# Mutational analysis of a minibinder against an acyl carrier protein

The target is an acyl carrier protein from Kitasatospora.

Target sequence: MSDRTAVATAPQTTEQIRGWLLDRVAHYLGRPSADLAGHLPLSGYGRESVYTFALCADIERVLRVPVHPTVIWNIDTVDGLAAYLGFRSARR

Starting binder sequence: SNVDEIVEKIVELMGKLLKSEEGIDLIGFILSQLMKRAGLSDEEIEEEVEEFYEAAEKGAKDALKVIRRILKKYGSAEVLKIIYNFLKKYINN

Computed backbone of the complex, before any changes:
Amino acid sequence: MSDRTAVATAPQTTEQIRGWLLDRVAHYLGRPSADLAGHLPLSGYGRESVYTFALCADIERVLRVPVHPTVIWNIDTVDGLAAYLGFRSARR
Amino acid sequence: SNVDEIVEKIVELMGKLLKSEEGIDLIGFILSQLMKRAGLSDEEIEEEVEEFYEAAEKGAKDALKVIRRILKKYGSAEVLKIIYNFLKKYINN
Repeated sequence: MSDRTAVATAPQTTEQIRGWLLDRVAHYLGRPSADLAGHLPLSGYGRESVYTFALCADIERVLRVPVHPTVIWNIDTVDGLAAYLGFRSARR
Repeated sequence: SNVDEIVEKIVELMGKLLKSEEGIDLIGFILSQLMKRAGLSDEEIEEEVEEFYEAAEKGAKDALKVIRRILKKYGSAEVLKIIYNFLKKYINN
């Protein structure tokens, strides 16, 4: 797959990253994204240990930002993660 | 003062984070969020963050000097306590 496809489909702004993260977490939980709120702790939805590593892998693959699970566990909200990943992405 | 005491505790924890590229990036993020909350423009924040990264290239002492200055200038007791509690959890987990 060419880099053009990754750039064309990859979220770039903090707002786009936020929406993408909500969709990814909804997918892992098997729930509609409407059930999630970006300000609520991810640990509150349960099963965070199950999807944290998958989420890290998706973030690295799609956003090209390596992220250790410790960051996800401690920031612990979609809104916070989106801000962090936007910061990291802008610095590349 | 109580604010000065919290700042020094944060500086100590951030000193531990300066040993890795991920830790340096986490510090840069925390400082950027502090400054955003304090009302700085995106341009002002970028200038301060670049100063931090330049100082980190020179060494931990230079980086900690920039960290301390930013925390003292823009931190309130409430916000600094939030930062401190986050760093304690991050480092101990």

All structures and effects on binding described here are computed predictions, not laboratory measurements.

1. In terms of binding the target, mutating the binder's Gln33 to Tyr and Phe86 to His is predicted to make it far inferior to the starting design, which remains the reference (the best design so far). Phe86, on helix 5, rests against target Asn74 and Ile75, whereas Gln33 only grazes target Ala83. The variant cannot be placed reliably on the target. A smaller, more polar ring may cover Ile75 poorly, but either mutation could be responsible.

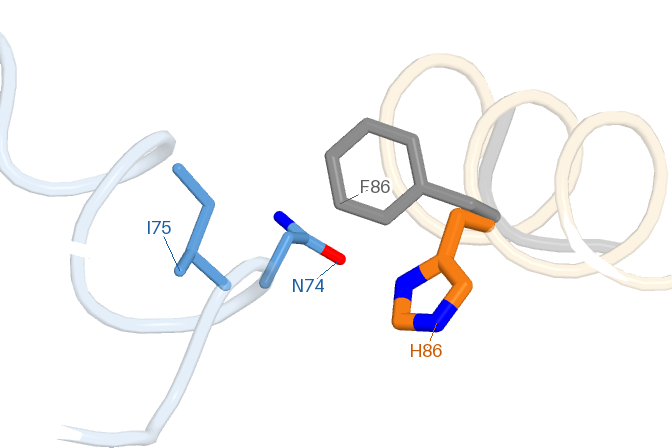
Phe86 to His, overlaid on the reference pose, with the old side chain in gray, the new one in orange, and target Asn74 and Ile75 in blue. These views use one predicted model apiece and draw its polar contacts as dashes; some don't hold up in repeat predictions, and the text doesn't count them.

2. The variant with Gln33 to Asn, Val49 to Thr and Phe86 to His, set against the reference, is a much weaker predicted binder. Its position on the target is again uncertain. Threonine brings a hydroxyl to where Val49 makes a nonpolar contact with target Phe87. The recurrence of His86 casts suspicion on that mutation, although it is never tested alone.

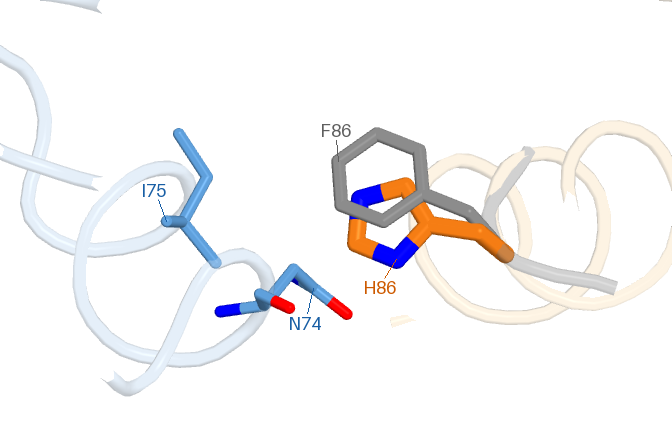
Phe86 to His, overlaid on the reference pose beside target Asn74 and Ile75.

3. With Phe29 to His and Tyr53 to Lys, computed binding comes out far weaker than for the reference. Phe29, on helix 2, lies against target Ala83, Tyr84 and Phe87, while Tyr53, on helix 3, meets target Phe87 and Arg91. No dependable complex emerges. The mutations plausibly strip hydrophobic cover from Phe87, and lysine may also be repelled by Arg91.

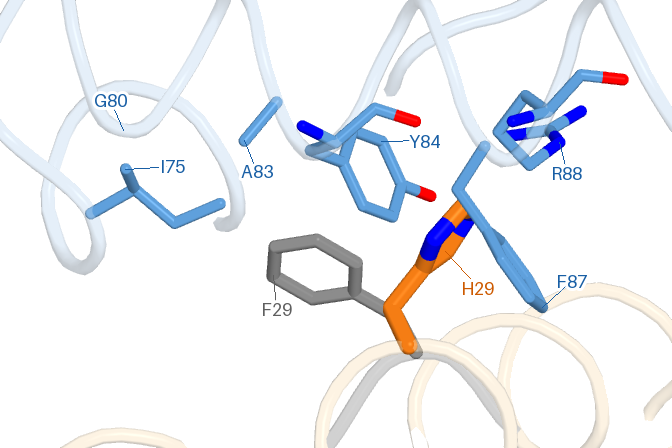
Phe29 to His, overlaid on the reference pose near target Ala83, Tyr84 and Phe87.

4. In terms of binding, Asn93 to Ser is predicted to make the binder far superior to the reference, and this variant takes its place. The binder's last residue forms a hydrogen bond with target Asn74 both before and after, so the contacts do not explain the size of the gain. The shorter serine may make that bond with less strain or less loss of flexibility.

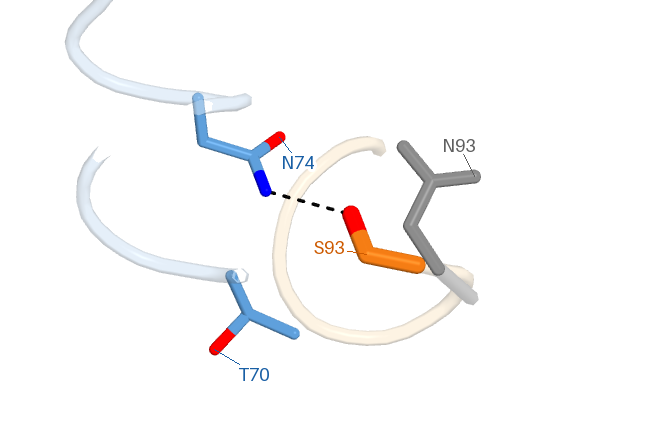
Asn93 to Ser, with target Thr70 and Asn74.

5. The variant with Glu22 to Asp and Tyr53 to Phe, set against the new reference, is a weaker predicted binder and is dropped. Glu22 hydrogen-bonds to the backbone of target His68, which the shorter aspartate scarcely reaches. Phe53 still lies against target Phe87 and Arg91 but lacks the hydrogen bond that Tyr53 makes to Arg91 in this reference. Either lost bond could account for the decline.

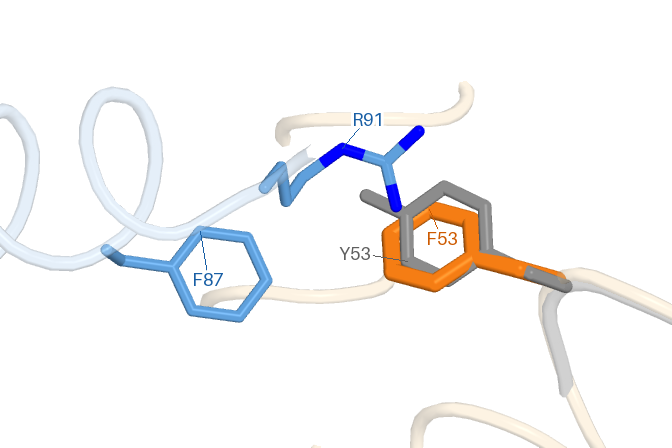
Tyr53 to Phe, with target Phe87 and Arg91.

6. With Asp25 to Pro, Phe86 to Tyr and Tyr90 to Ser, modelled binding comes out far weaker than for the reference. Asp25 forms a salt bridge with target Arg88, and Tyr90 covers target Thr70, Val71 and Asn74. The variant has no well-defined binding mode. Proline removes the charge and may distort helix 2, serine gives up a broad ring, and Tyr86 adds a hydroxyl near target Ile75, but their effects cannot be separated.

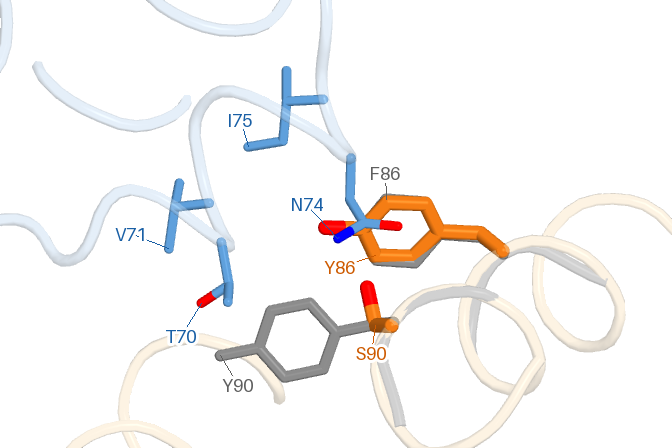
Phe86 to Tyr and Tyr90 to Ser, overlaid on the reference pose with target Thr70, Val71, Asn74 and Ile75.

7. As a partner for the target, the binder with Glu22 to Asn and Phe29 to Tyr is predicted to be far inferior to the reference. Its placement is unreliable. Asparagine may be too short to preserve the bond to the backbone of target His68, and the Tyr29 hydroxyl may be costly to bury among target Ala83, Tyr84 and Phe87.

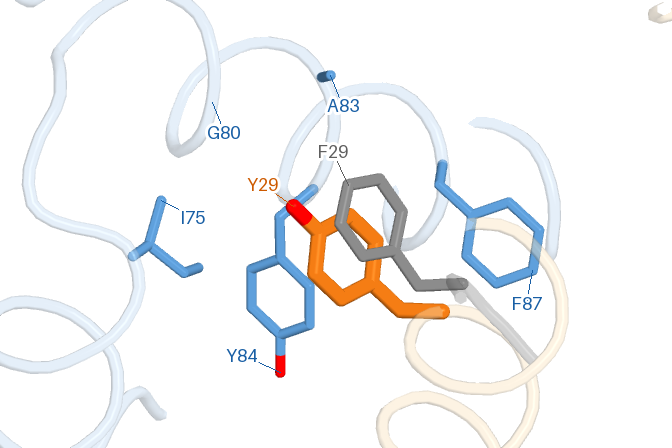
Phe29 to Tyr, with target Ile75, Gly80, Ala83, Tyr84 and Phe87.

8. The Tyr90 to Phe variant, set against the reference, is a weaker predicted binder. The ring still contacts target Thr70, Val71 and Asn74, but the hydrogen bond from the binder's backbone at this position to Asn74 disappears. Since only the side-chain hydroxyl is removed, that loss is probably indirect, perhaps reflecting a small shift in how the end of helix 5 sits.

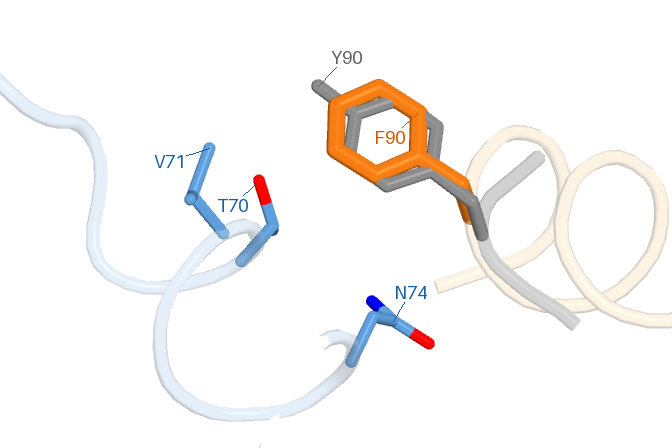
Tyr90 to Phe, with target Thr70, Val71 and Asn74.

9. With Leu26 to His, Ser32 to Lys and Tyr53 to Arg, predicted binding comes out far weaker than for the reference. Leu26 brushes target Tyr84, while Ser32 and Tyr53 both touch target Phe87. The variant finds no convincing orientation. Lysine may crowd the space that serine occupies, and the added positive charges seem ill suited to a target helix bearing Arg88 and Arg91.

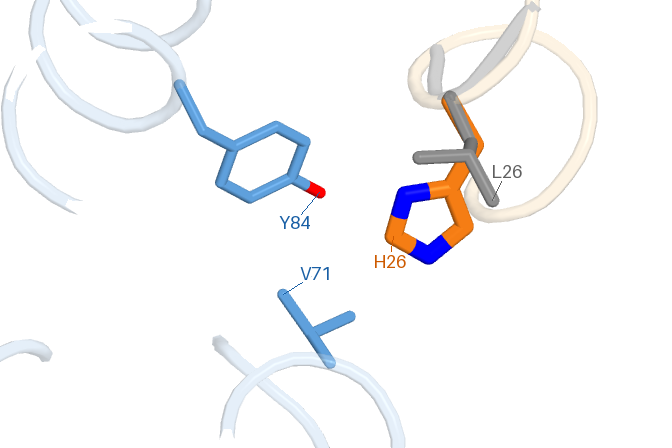
Leu26 to His, overlaid on the reference pose near target Val71 and Tyr84.

10. In terms of binding the target, Leu26 to Trp with Tyr90 to Trp is expected to leave the binder far inferior to the reference. Leu26 has only marginal contact with target Tyr84, and Tyr90 already fits against target Thr70, Val71 and Asn74. The bulky indole rings may hold the surfaces apart, although the modelled complex is too uncertain to locate a clash.

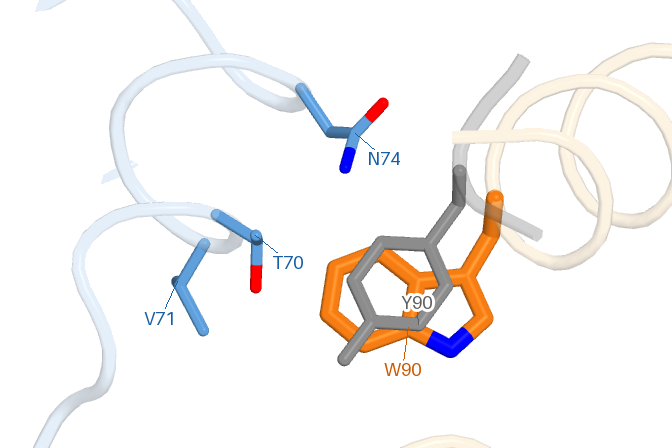
Tyr90 to Trp, with target Thr70, Val71 and Asn74.

11. The variant with Glu22 to Gly and Tyr90 to Gly, compared with the reference, is a weaker predicted binder. Gly22 loses the bond to target His68, Gly90 only skims target Asn74, and the Ser93 hydrogen bond to Asn74 also goes. Binder Glu21 now meets His68, and binder Leu26 and Phe29 reach target Ile75. These new contacts apparently cannot replace the old ones, and glycine may also loosen the helices.

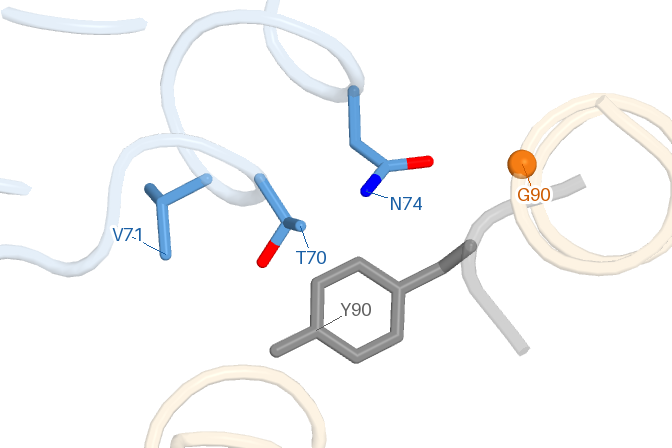
Tyr90 to Gly, with target Thr70, Val71 and Asn74.

12. With Gln33 to Met, Val49 to Leu and Tyr90 to Leu, computed binding comes out weaker than for the reference. Met33 makes no lasting contact, and Leu49 stays against target Phe87. Leu90 retains target Asn74 but loses Thr70 and Val71, suggesting that a branched side chain cannot span this patch as a ring does. New contacts of binder Glu22 with target Val67, and binder Leu26 with target Tyr84, do not appear to compensate.

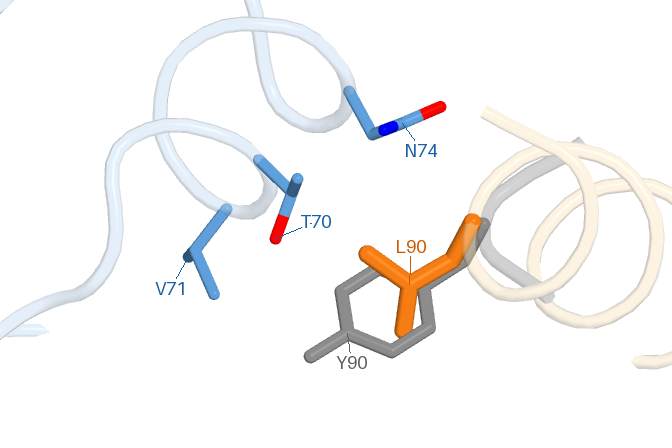
Tyr90 to Leu, with target Thr70, Val71 and Asn74.

13. In terms of binding, Tyr53 to Glu with Phe86 to Met is predicted to make the binder far inferior to the reference. No trustworthy arrangement results. Glutamate could in principle pair with target Arg91, but it sacrifices the ring lying against target Phe87, while flexible methionine replaces the ring on target Asn74 and Ile75. Lost aromatic packing at either site is a likely cause.

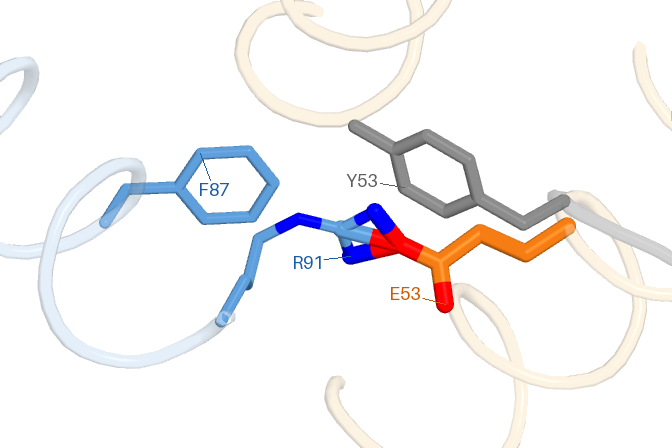
Tyr53 to Glu, with target Phe87 and Arg91.

14. The variant with Gln33 to Glu and Ile70 to Arg, set against the reference, is a stronger predicted binder, and both mutations are carried forward. Glu33 gives up a faint contact with target Ala83, and binder position 70, on helix 4, has no persistent contact in either form. The contacts therefore leave the gain unexplained, though altered surface charge or an effect on the binder's own fold is possible.

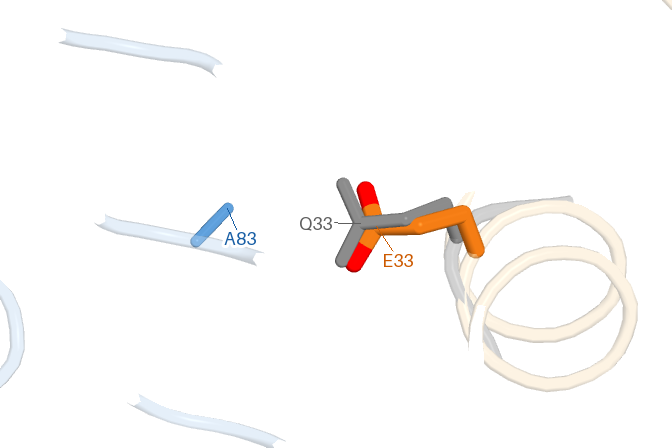
Gln33 to Glu, with target Ala83.

15. With Ile27 to Val, Asp62 to Ser and Ile82 to Glu, modelled binding comes out stronger than for the updated reference, which this variant replaces. None of these positions steadily touches the target, before or after. Elsewhere, binder Phe29 gains target Ile75 and binder Val49 gains target Arg91, while binder Glu22 loses a contact with target Val71. The helices may settle differently against the target, but no single mutation can be credited.

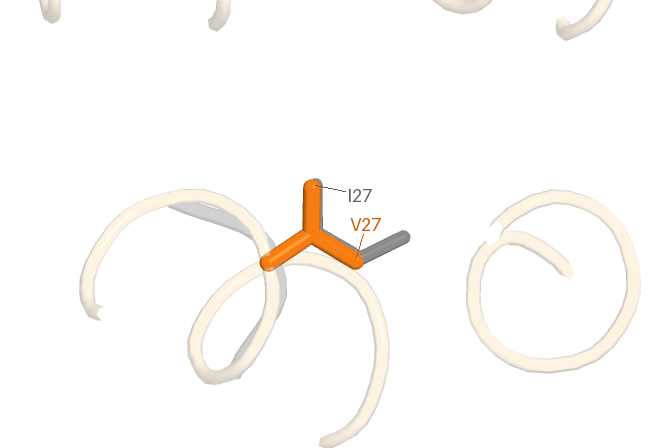
Ile27 to Val, with no target residue near enough to be drawn.

16. In terms of binding the target, Glu33 to Tyr is predicted to make the binder far inferior to the new reference. There, Glu33 lightly touches target Ala83, whereas Tyr33 finds no stable contact. Binder Phe29 also loses target Ile75, and binder Val49 loses target Arg91. Even a peripheral position can thus matter, perhaps because added bulk or lost negative charge changes how its neighbours sit. Tyr33 may also have contributed in step 1.

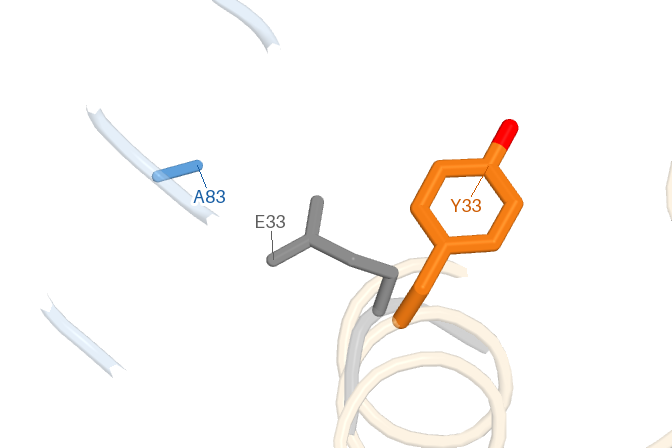
Glu33 to Tyr, with target Ala83.

17. The Phe29 to Leu variant, set against the reference, is a far weaker predicted binder. Phe29 by now contacts target Ile75, Ala83, Tyr84 and Phe87, and with leucine the binder can no longer be positioned with confidence. Hydrophobicity alone is apparently insufficient. A need for a flat, wholly nonpolar ring would also fit the histidine and tyrosine variants of steps 3 and 7, although those carry other mutations.

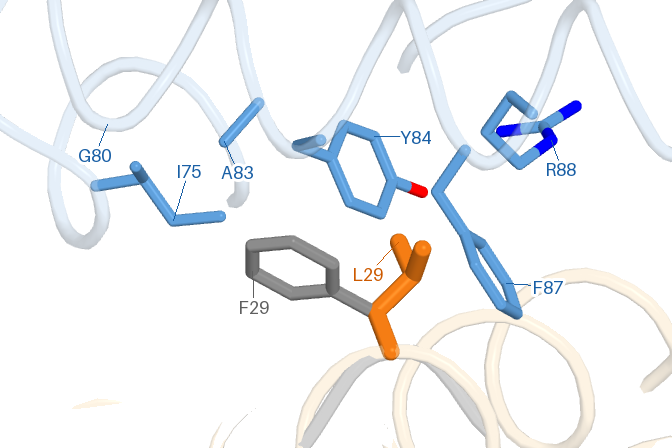
Phe29 to Leu, overlaid on the reference pose near target Ile75, Ala83, Tyr84 and Phe87.

18. With Val79 to Ser, Asn85 to Asp and Ser93 to Asn, predicted binding comes out weaker than for the reference. Binder positions 79 and 85 make no sustained contact in either design, and residue 93 keeps its hydrogen bond to target Asn74, but binder Phe29 loses target Ile75. The result agrees with the preference for serine in step 4, though the helix 5 mutations may share responsibility.

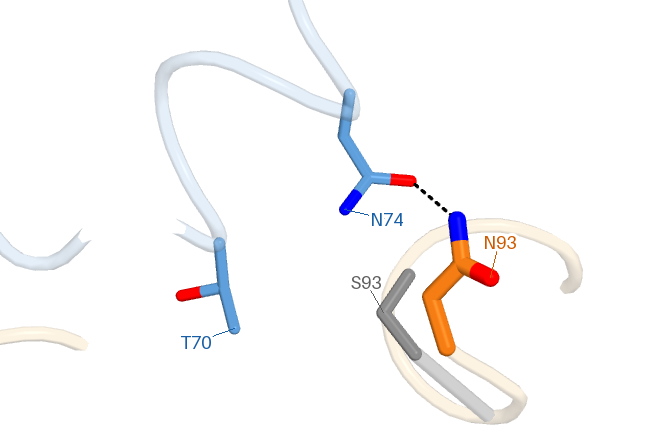
Ser93 to Asn, with target Thr70 and Asn74.

19. In terms of binding, Val49 to Leu with Phe86 to Trp is expected to make the binder inferior to the reference. Leu49 keeps target Phe87 but loses Arg91. Trp86 rests on target Asn74 and hydrogen-bonds to its backbone, yet neither it nor binder Phe29 now packs against target Ile75. Binder Glu46 gains a salt bridge with Arg91. The added polar bonds seem not to repay the lost packing.

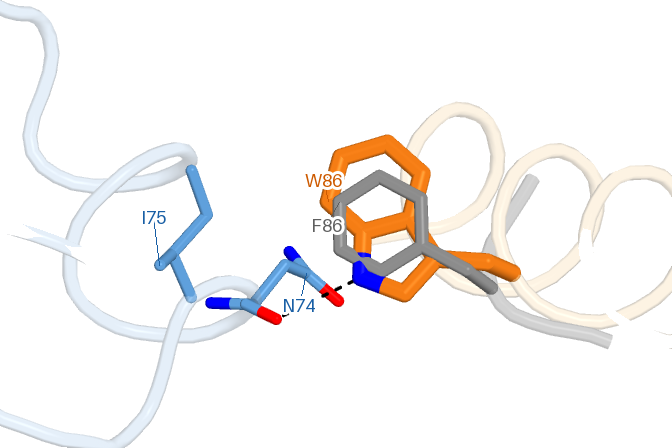
Phe86 to Trp, with target Asn74 and Ile75.

The best design overall is that of step 15, which combines Ile27 to Val, Gln33 to Glu, Asp62 to Ser, Ile70 to Arg, Ile82 to Glu and Asn93 to Ser. It is predicted to bind far better than the starting design, through a confidently modelled interface.

Final binder sequence: SNVDEIVEKIVELMGKLLKSEEGIDLVGFILSELMKRAGLSDEEIEEEVEEFYEAAEKGAKSALKVIRRRLKKYGSAEVLKEIYNFLKKYINS

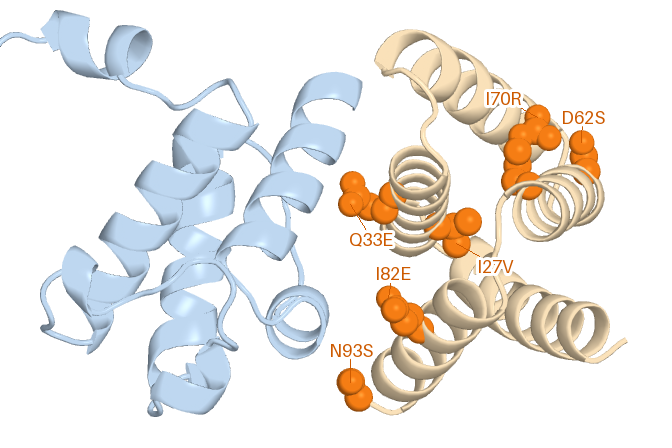
The whole final complex, with the target in pale blue, the binder in pale orange and the side chains that differ from the start as orange spheres.

For this target, the predictions favor an aromatic centre bordered by polar contacts. Binder Phe29 covers target Ile75, Ala83, Tyr84 and Phe87, with binder Ser32, Val49 and Tyr53 supplying small, branched and aromatic side chains around Phe87. On helix 5, Phe86 lies against target Asn74 and Ile75, and Tyr90 spans target Thr70, Val71 and Asn74. Single mutations support phenylalanine at 29 and tyrosine at 90, while the evidence for the other central positions comes from combined changes.

At the border, the favored design pairs binder Asp25 and Glu50 with target Arg88 and Arg91, respectively, and uses the length of binder Glu22 to reach the backbone of target His68. Serine is preferred to asparagine at binder position 93, beside target Asn74, and glutamate to tyrosine at binder position 33. Mutations outside the contact surface can also improve predicted binding.

The predictions generally disfavor shrinking, enlarging or adding polarity to the central rings, and trading packing on target Ile75 for extra polar bonds. With less certainty, since these changes never occur alone, they also argue against proline or glycine in the contacting helices and against positive charges facing the target's arginines.